# Binding a strand edge on an acyl-CoA thioester hydrolase

An exposed β-strand poses a particular chemical problem: its backbone hydrogen-bonding groups are already satisfied by water, so a binder must replace that water while accommodating the charged and aromatic side chains alongside. The target here is an acyl-CoA thioester hydrolase from Planctomycetota, and the binder is a 69-residue miniprotein. Every structure and outcome below is computed, and none rests on a binding measurement.

Target sequence: MSDSNEQTIALRVRYDECDPMGFVHHSNYLRYFEIGRTEFLRSSGGRYRDVEAAGLFVVVIHIDCRYRASAKYDDEIQVTTRVAKVTAAKIIHEYEIRRDGQLLVEATVTLAVIDSDGRLQRVPESLIQ

Starting binder sequence: MSDEEIAAILRRAGRPDLLPAIRIYAATGEPVRNIIPADPNDPDGKPTIEERIALDADKDVTVTITLHL

The binder's third strand pairs with the target strand running from Ile61 to Tyr67, while its first helix and the following loop cover target Tyr67 and its neighbours. All replacements are in the binder. Each design is made from, and compared with, the best so far, called the incumbent.

## The paired strand and the first helix

Design 1 combines Ala26Arg, Val61Ile and Ile65Glu, and predicted affinity falls sharply, with no reliable placement on the target. In the incumbent, binder Val61 and Ile65 form backbone hydrogen bonds with target Tyr67 and Ile63, respectively; Ala26, in the second helix, makes no steady contact. Glutamate favors strands less than isoleucine and may unsettle the pairing.

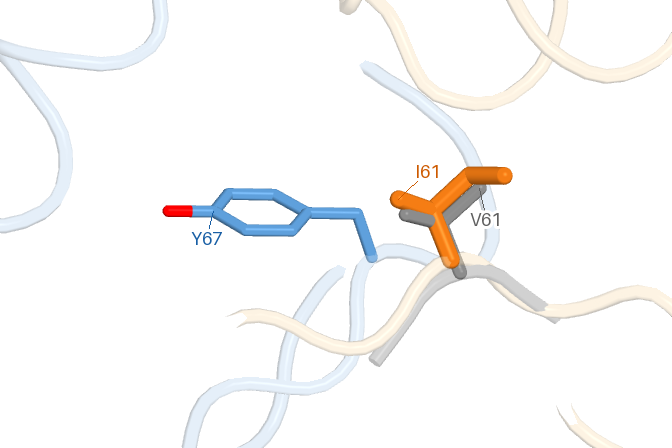
Binder Val61Ile beside target Tyr67, with old side chains gray, new ones orange and target residues blue in all close-ups. Dashes in these pictures mark polar contacts in a single prediction; some don't hold up in repeat predictions, and the text doesn't count them.

With Arg12Ala, Ala13Pro and Val63Thr, design 2 ranks far lower and its position is uncertain. Binder Arg12 had hydrogen-bonded to the backbone of target Arg68 and Ser70, while Ala13 and Val63 lay against target Tyr67. Proline could distort the helix, and threonine brings a hydroxyl to a nonpolar contact.

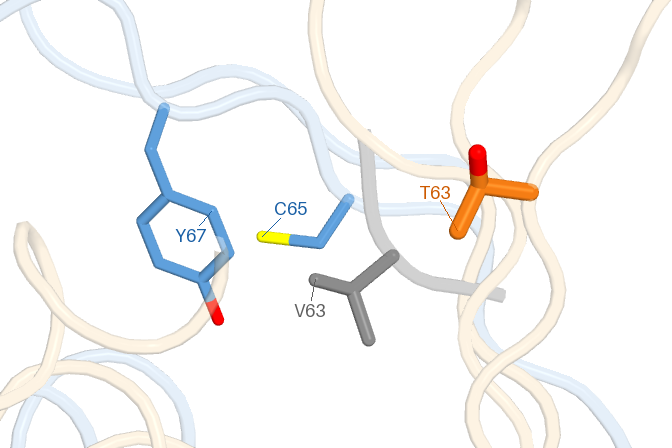
Val63Thr overlaid on the incumbent's pose, with target Cys65 and Tyr67.

Design 3 carries Ala13Ser, Arg52Leu and Ile65Glu, which together are predicted to diminish binding greatly. No dependable complex emerges. Binder Arg52 had no steady target contact, so suspicion falls on the polar serine beside target Tyr67 and, again, the glutamate in the paired strand.

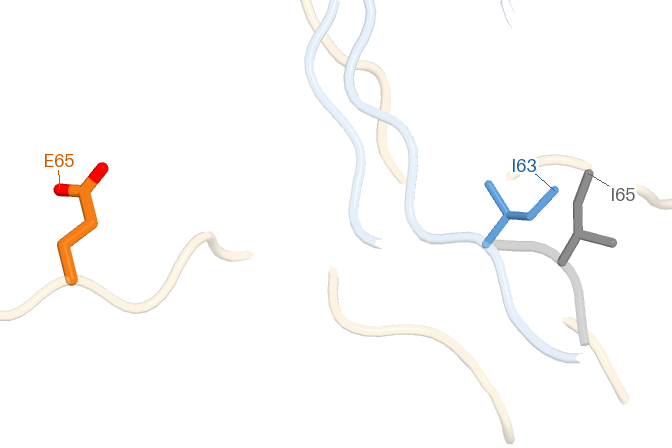
Ile65Glu overlaid on the incumbent's pose, with target Ile63.

Ala13Val and Leu69Met make the modelled interaction stronger, and design 4 becomes the incumbent. Valine keeps the contact with target Tyr67 and also reaches Arg68, while binder Arg15 gains a hydrogen bond to target His26. The terminal methionine gives up target Leu120 and only grazes Gly118. Better filling at position 13 is the likelier explanation, although the replacements are not separated.

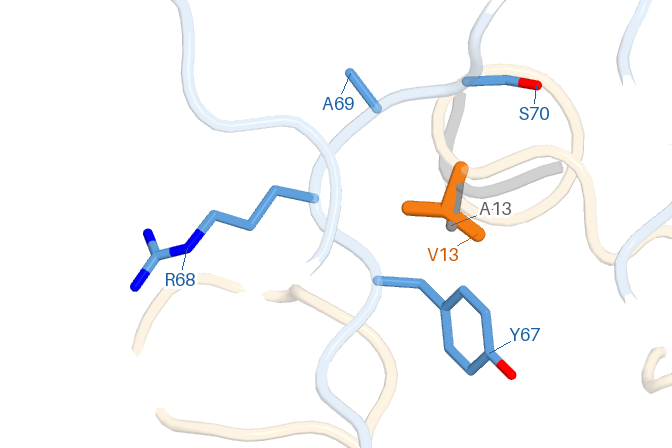
Ala13Val among target Tyr67, Arg68, Ala69 and Ser70.

## Around target Arg66 and Arg68

Design 5, with Arg52Leu, Asp60Asn and Val61Ala, ranks much lower and finds no settled binding mode. Binder Asp60 had formed salt bridges with target Arg66 and Arg68, which a neutral amide cannot do. Alanine at 61 also offers less surface to target Tyr67 and favors the strand less.

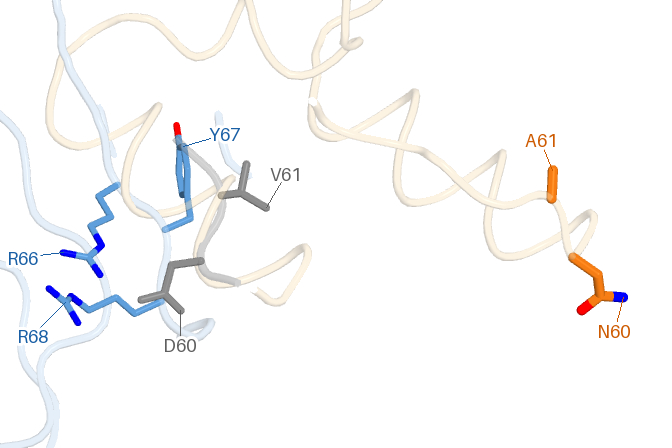
Asp60Asn and Val61Ala overlaid on the incumbent's pose, with target Arg66, Tyr67 and Arg68.

Predicted affinity drops steeply with Val13Ile and Asp58Gly in design 6, whose docking is unreliable. Isoleucine may crowd the space that valine occupied against target Tyr67 and Arg68. Glycine removes a loop salt bridge to target Arg66 and adds flexibility.

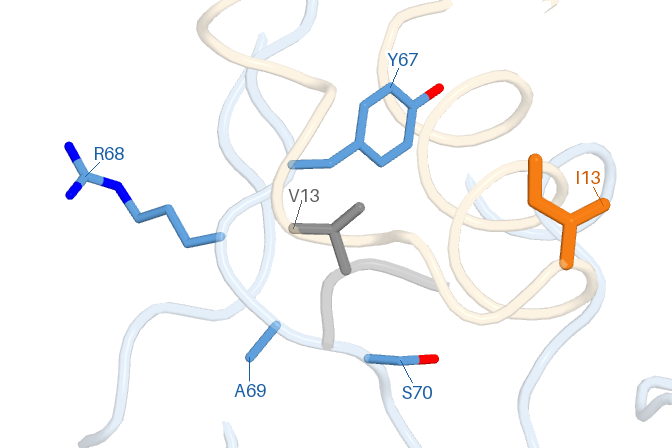
Val13Ile overlaid on the incumbent's pose, with target Tyr67 through Ser70.

In design 7, Asp60Arg and Leu67Thr leave the modelled interaction far weaker. The new arginine reaches target Glu106 but puts positive charge beside target Arg66 and Arg68, and binder Asp56 loses its salt bridge to Arg66. Threonine retains leucine's backbone pairing and contact with target Ile61, so charge repulsion is the more probable cause.

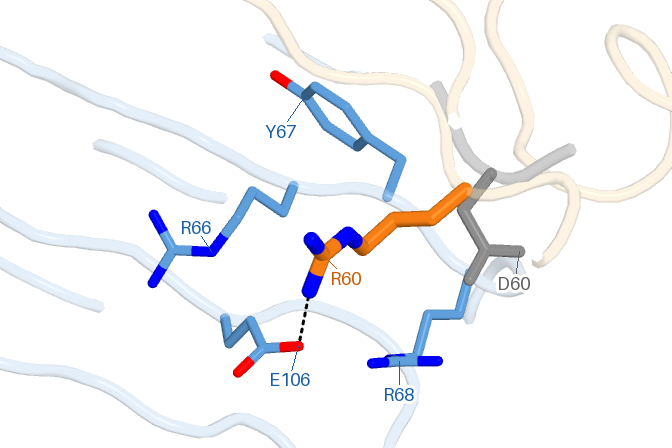
Asp60Arg with target Arg66, Tyr67, Arg68 and Glu106.

Val13Ala, Leu18Ala and Val63Ile send design 8 far down the ranking, without a trustworthy pose. The first restores the starting residue and so hardly explains that failure alone. Binder Leu18 had no steady target contact but may support the fold, and isoleucine may be too large where Val63 met target Tyr67.

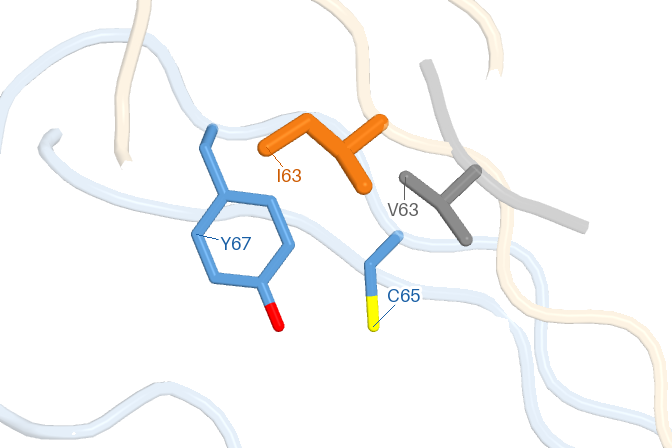
Val63Ile beside target Cys65 and Tyr67.

Design 9 introduces Tyr25Asn, Asp60Asn and Leu67Met; predicted affinity rises, and all three carry forward. Asn60 lies against target Arg66 and Arg68 without the former salt bridges, and binder Arg15 loses its hydrogen bond to target His26. Met67 keeps leucine's interactions with target Ile61, and position 25 stays clear of the target. These contacts do not explain the gain, but they show that position 60 need not be acidic, making Val61Ala more suspect in design 5.

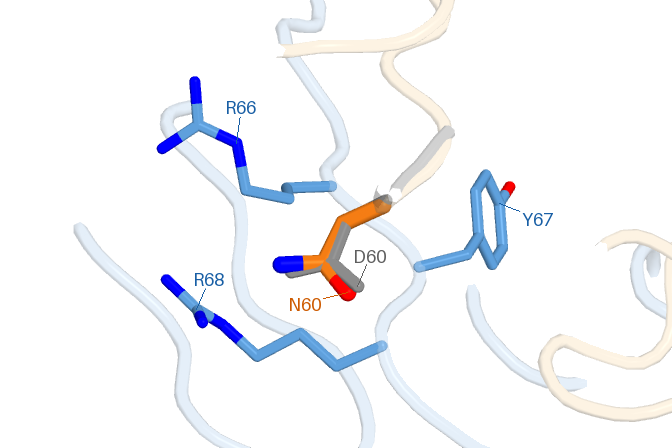
Asp60Asn with target Arg66, Tyr67 and Arg68.

## Around target Tyr67 and His26

Val13Trp with Asn60Tyr, design 10, is predicted to diminish binding severely, and the binder cannot be placed with confidence. Both replacements put large rings where compact side chains met target Arg68 and its neighbours, which suggests crowding.

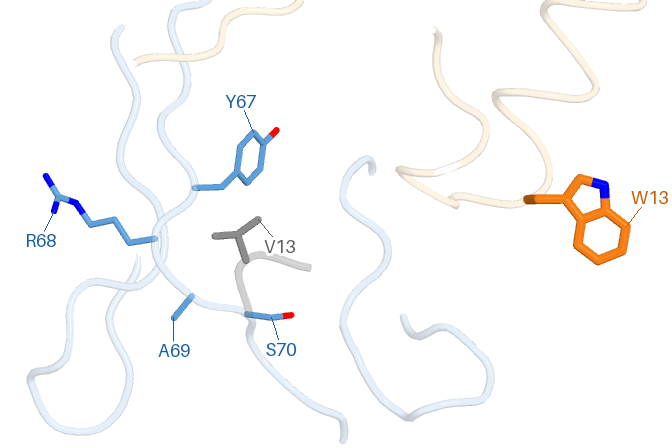
Val13Trp overlaid on the incumbent's pose, with target Tyr67 through Ser70.

Design 11 pairs Arg12Tyr with Val61Gln and ranks far lower, with no convincing complex. Tyrosine is unlikely to reproduce arginine's hydrogen bond to the backbone of target Arg68. Glutamine removes a strand-favoring, β-branched residue from the position paired with target Tyr67.

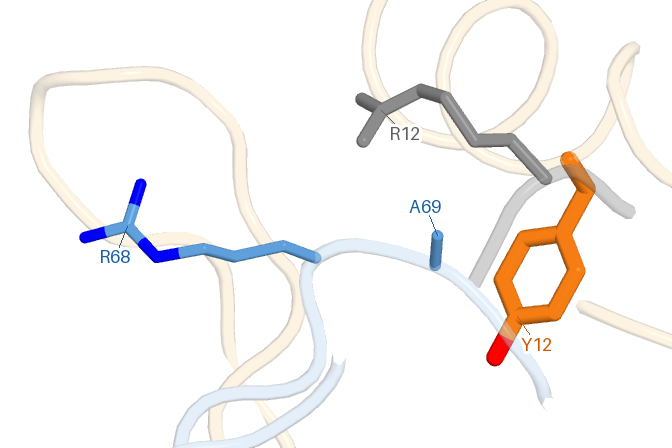
Arg12Tyr beside target Arg68 and Ala69.

The modelled interaction gets much weaker in design 12, which has Val13Phe and Arg15Leu. Phenylalanine extends its contacts to target Ala69 and Ser70, and binder Asp17 and Leu18 newly engage target His25 and His26, respectively. However, Leu15 touches only target His26, losing arginine's packing and hydrogen bond with Tyr67, and binder Arg12 loses its backbone bond to target Ser70. The added contacts apparently do not compensate.

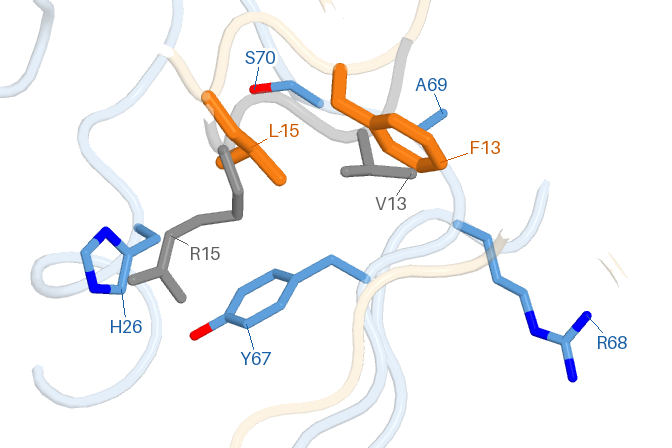
Val13Phe and Arg15Leu with target His26 and Tyr67 through Ser70.

For Val13Phe with Arg15Tyr, design 13, predicted affinity again falls a long way. Phenylalanine reaches target Ala69 as before, and Tyr15 rests against target His25 and His26 but no longer meets Tyr67. The shared phenylalanine leaves it open which position matters more.

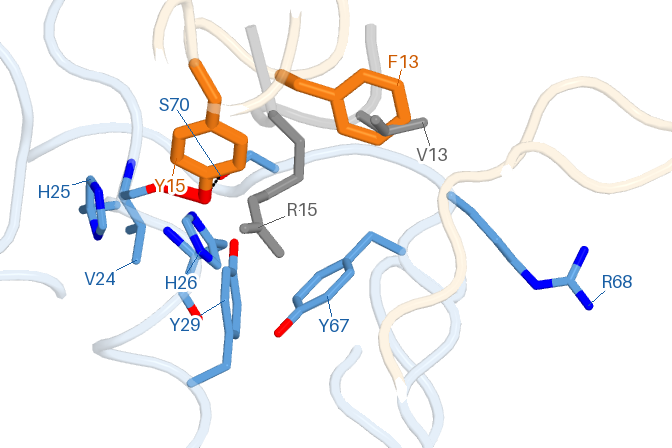
Val13Phe and Arg15Tyr with nearby target residues including His25, His26, Tyr67 and Arg68.

Design 14, combining Asn60Glu and Val61Ala, ranks much lower and lacks a dependable pose. Glutamate should suit the charge of target Arg66 and Arg68, though it is longer than asparagine. The recurrence of Val61Ala points toward weakened strand pairing at target Tyr67.

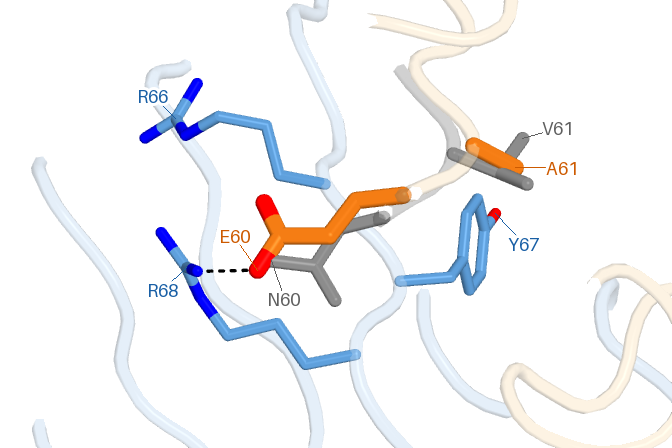
Asn60Glu and Val61Ala with target Arg66, Tyr67 and Arg68.

Arg15Lys, Val63Lys and Thr64Ser in design 15 are predicted to diminish binding heavily, leaving the complex undefined. Lysine at 15 keeps the charge but lacks the flat guanidinium group suited to target His26 and Tyr67. Lysine at 63 puts charge into a nonpolar contact with target Tyr67, while serine preserves a hydroxyl that could still bond to target Asp64.

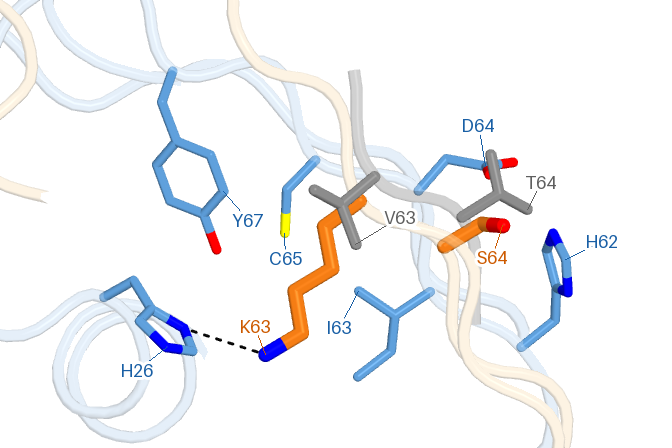
Val63Lys and Thr64Ser with nearby target residues including Asp64, Cys65 and Tyr67.

With Arg15Gln and Asp56Met, design 16 falls far below the incumbent, and its placement is doubtful. Glutamine has less reach toward target His26 and Tyr67, and methionine cannot maintain the salt bridge from the binder's second strand to target Arg66.

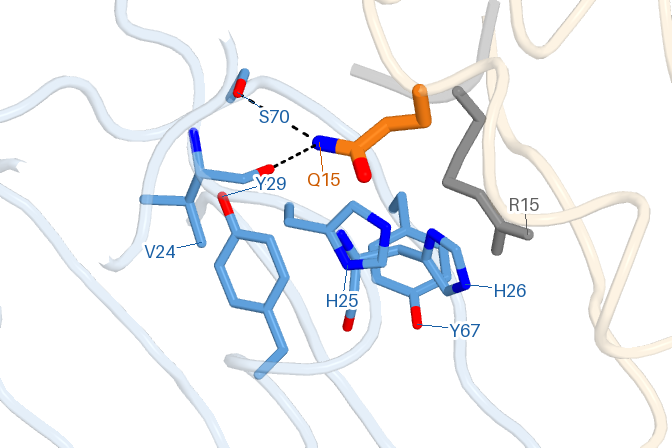
Arg15Gln with nearby target residues including His26 and Tyr67.

Design 17 makes Arg15Tyr and Ile65Val, and the modelled interaction weakens greatly. Val65 preserves the backbone pairing with target Ile63. Tyr15 touches and hydrogen-bonds to target His26 but abandons Tyr67. With Val13 intact, this is the clearest suggestion that the hold of binder Arg15 on target Tyr67 matters.

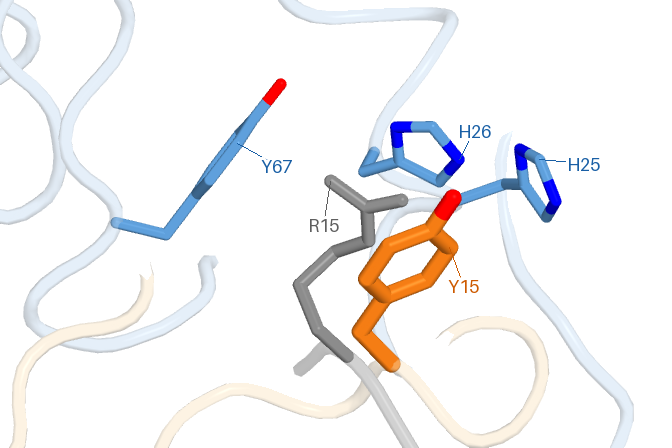
Arg15Tyr with target His25, His26 and Tyr67.

## The binder's second and third strands

Thr48Tyr and Arg52Leu are predicted to boost binding, making design 18 the incumbent. Neither second-strand position contacts the target steadily, before or after, so the interface offers no explanation; an effect on the binder's own fold is possible. Arg52Leu is thus unlikely to have caused the losses in designs 3 and 5 by itself.

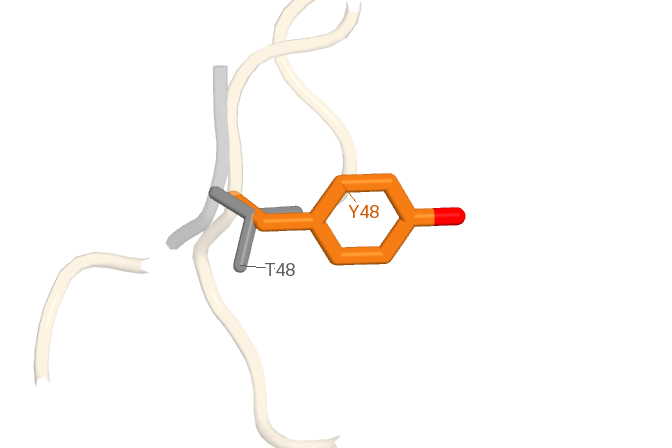
Thr48Tyr, with no target residue near enough to be drawn.

Design 19, with Val61Ile and Thr64Val, ranks lower. Ile61 retains the backbone bond to target Tyr67 but loses valine's packing against it. Val64 touches target Asp64 without the hydroxyl needed for threonine's hydrogen bond, and binder Thr62 loses contact with target Arg66. Any of these losses could contribute.

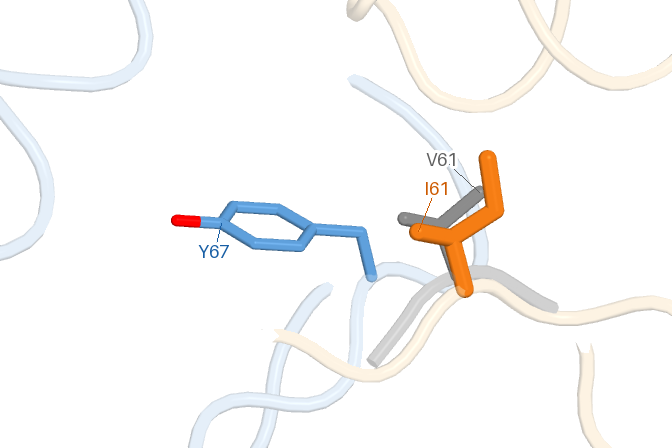
Val61Ile beside target Tyr67.

## The resulting interface

Design 18 is the best overall, ranking far above the start with a confidently predicted interface. It carries Ala13Val, Tyr25Asn, Thr48Tyr, Arg52Leu, Asp60Asn, Leu67Met and Leu69Met.

Final binder sequence: MSDEEIAAILRRVGRPDLLPAIRINAATGEPVRNIIPADPNDPDGKPYIEELIALDADKNVTVTITMHM

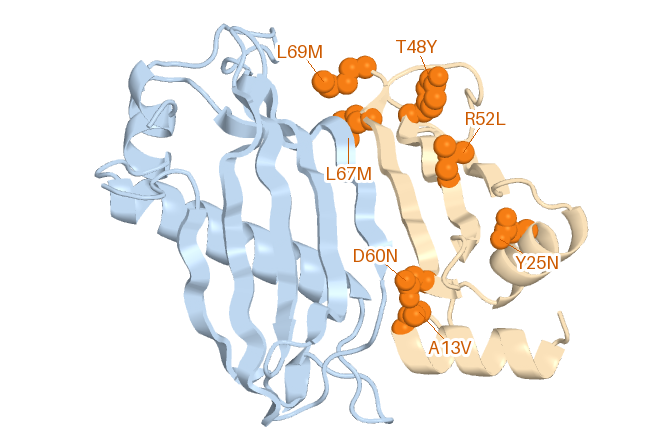
The final complex, with the target pale blue, the binder pale orange and side chains that differ from the start as orange spheres.

Because replacements came in groups, individual preferences remain inferences. The predictions favor a binder strand whose positions 61, 63, 65 and 67 pair with target Tyr67, Cys65, Ile63 and Ile61, respectively, with valine at 61 and 63 and nonpolar side chains at 65 and 67. Binder threonines at 64 and 66 supply hydrogen bonds to target Asp64 and His62.

Around target Tyr67, they favor a compact nonpolar residue such as valine at binder position 13, arginine at 15 spanning target His26 and Tyr67, and arginine at 12 reaching the backbone of target Arg68. Target Arg66 and Arg68 accept asparagine or aspartate at binder position 60, with binder Asp56 providing a salt bridge to Arg66. The predictions disfavor positive charge at 60, bulky rings at 13, charged residues at 63 or 65, and replacements that give up contact with target Tyr67.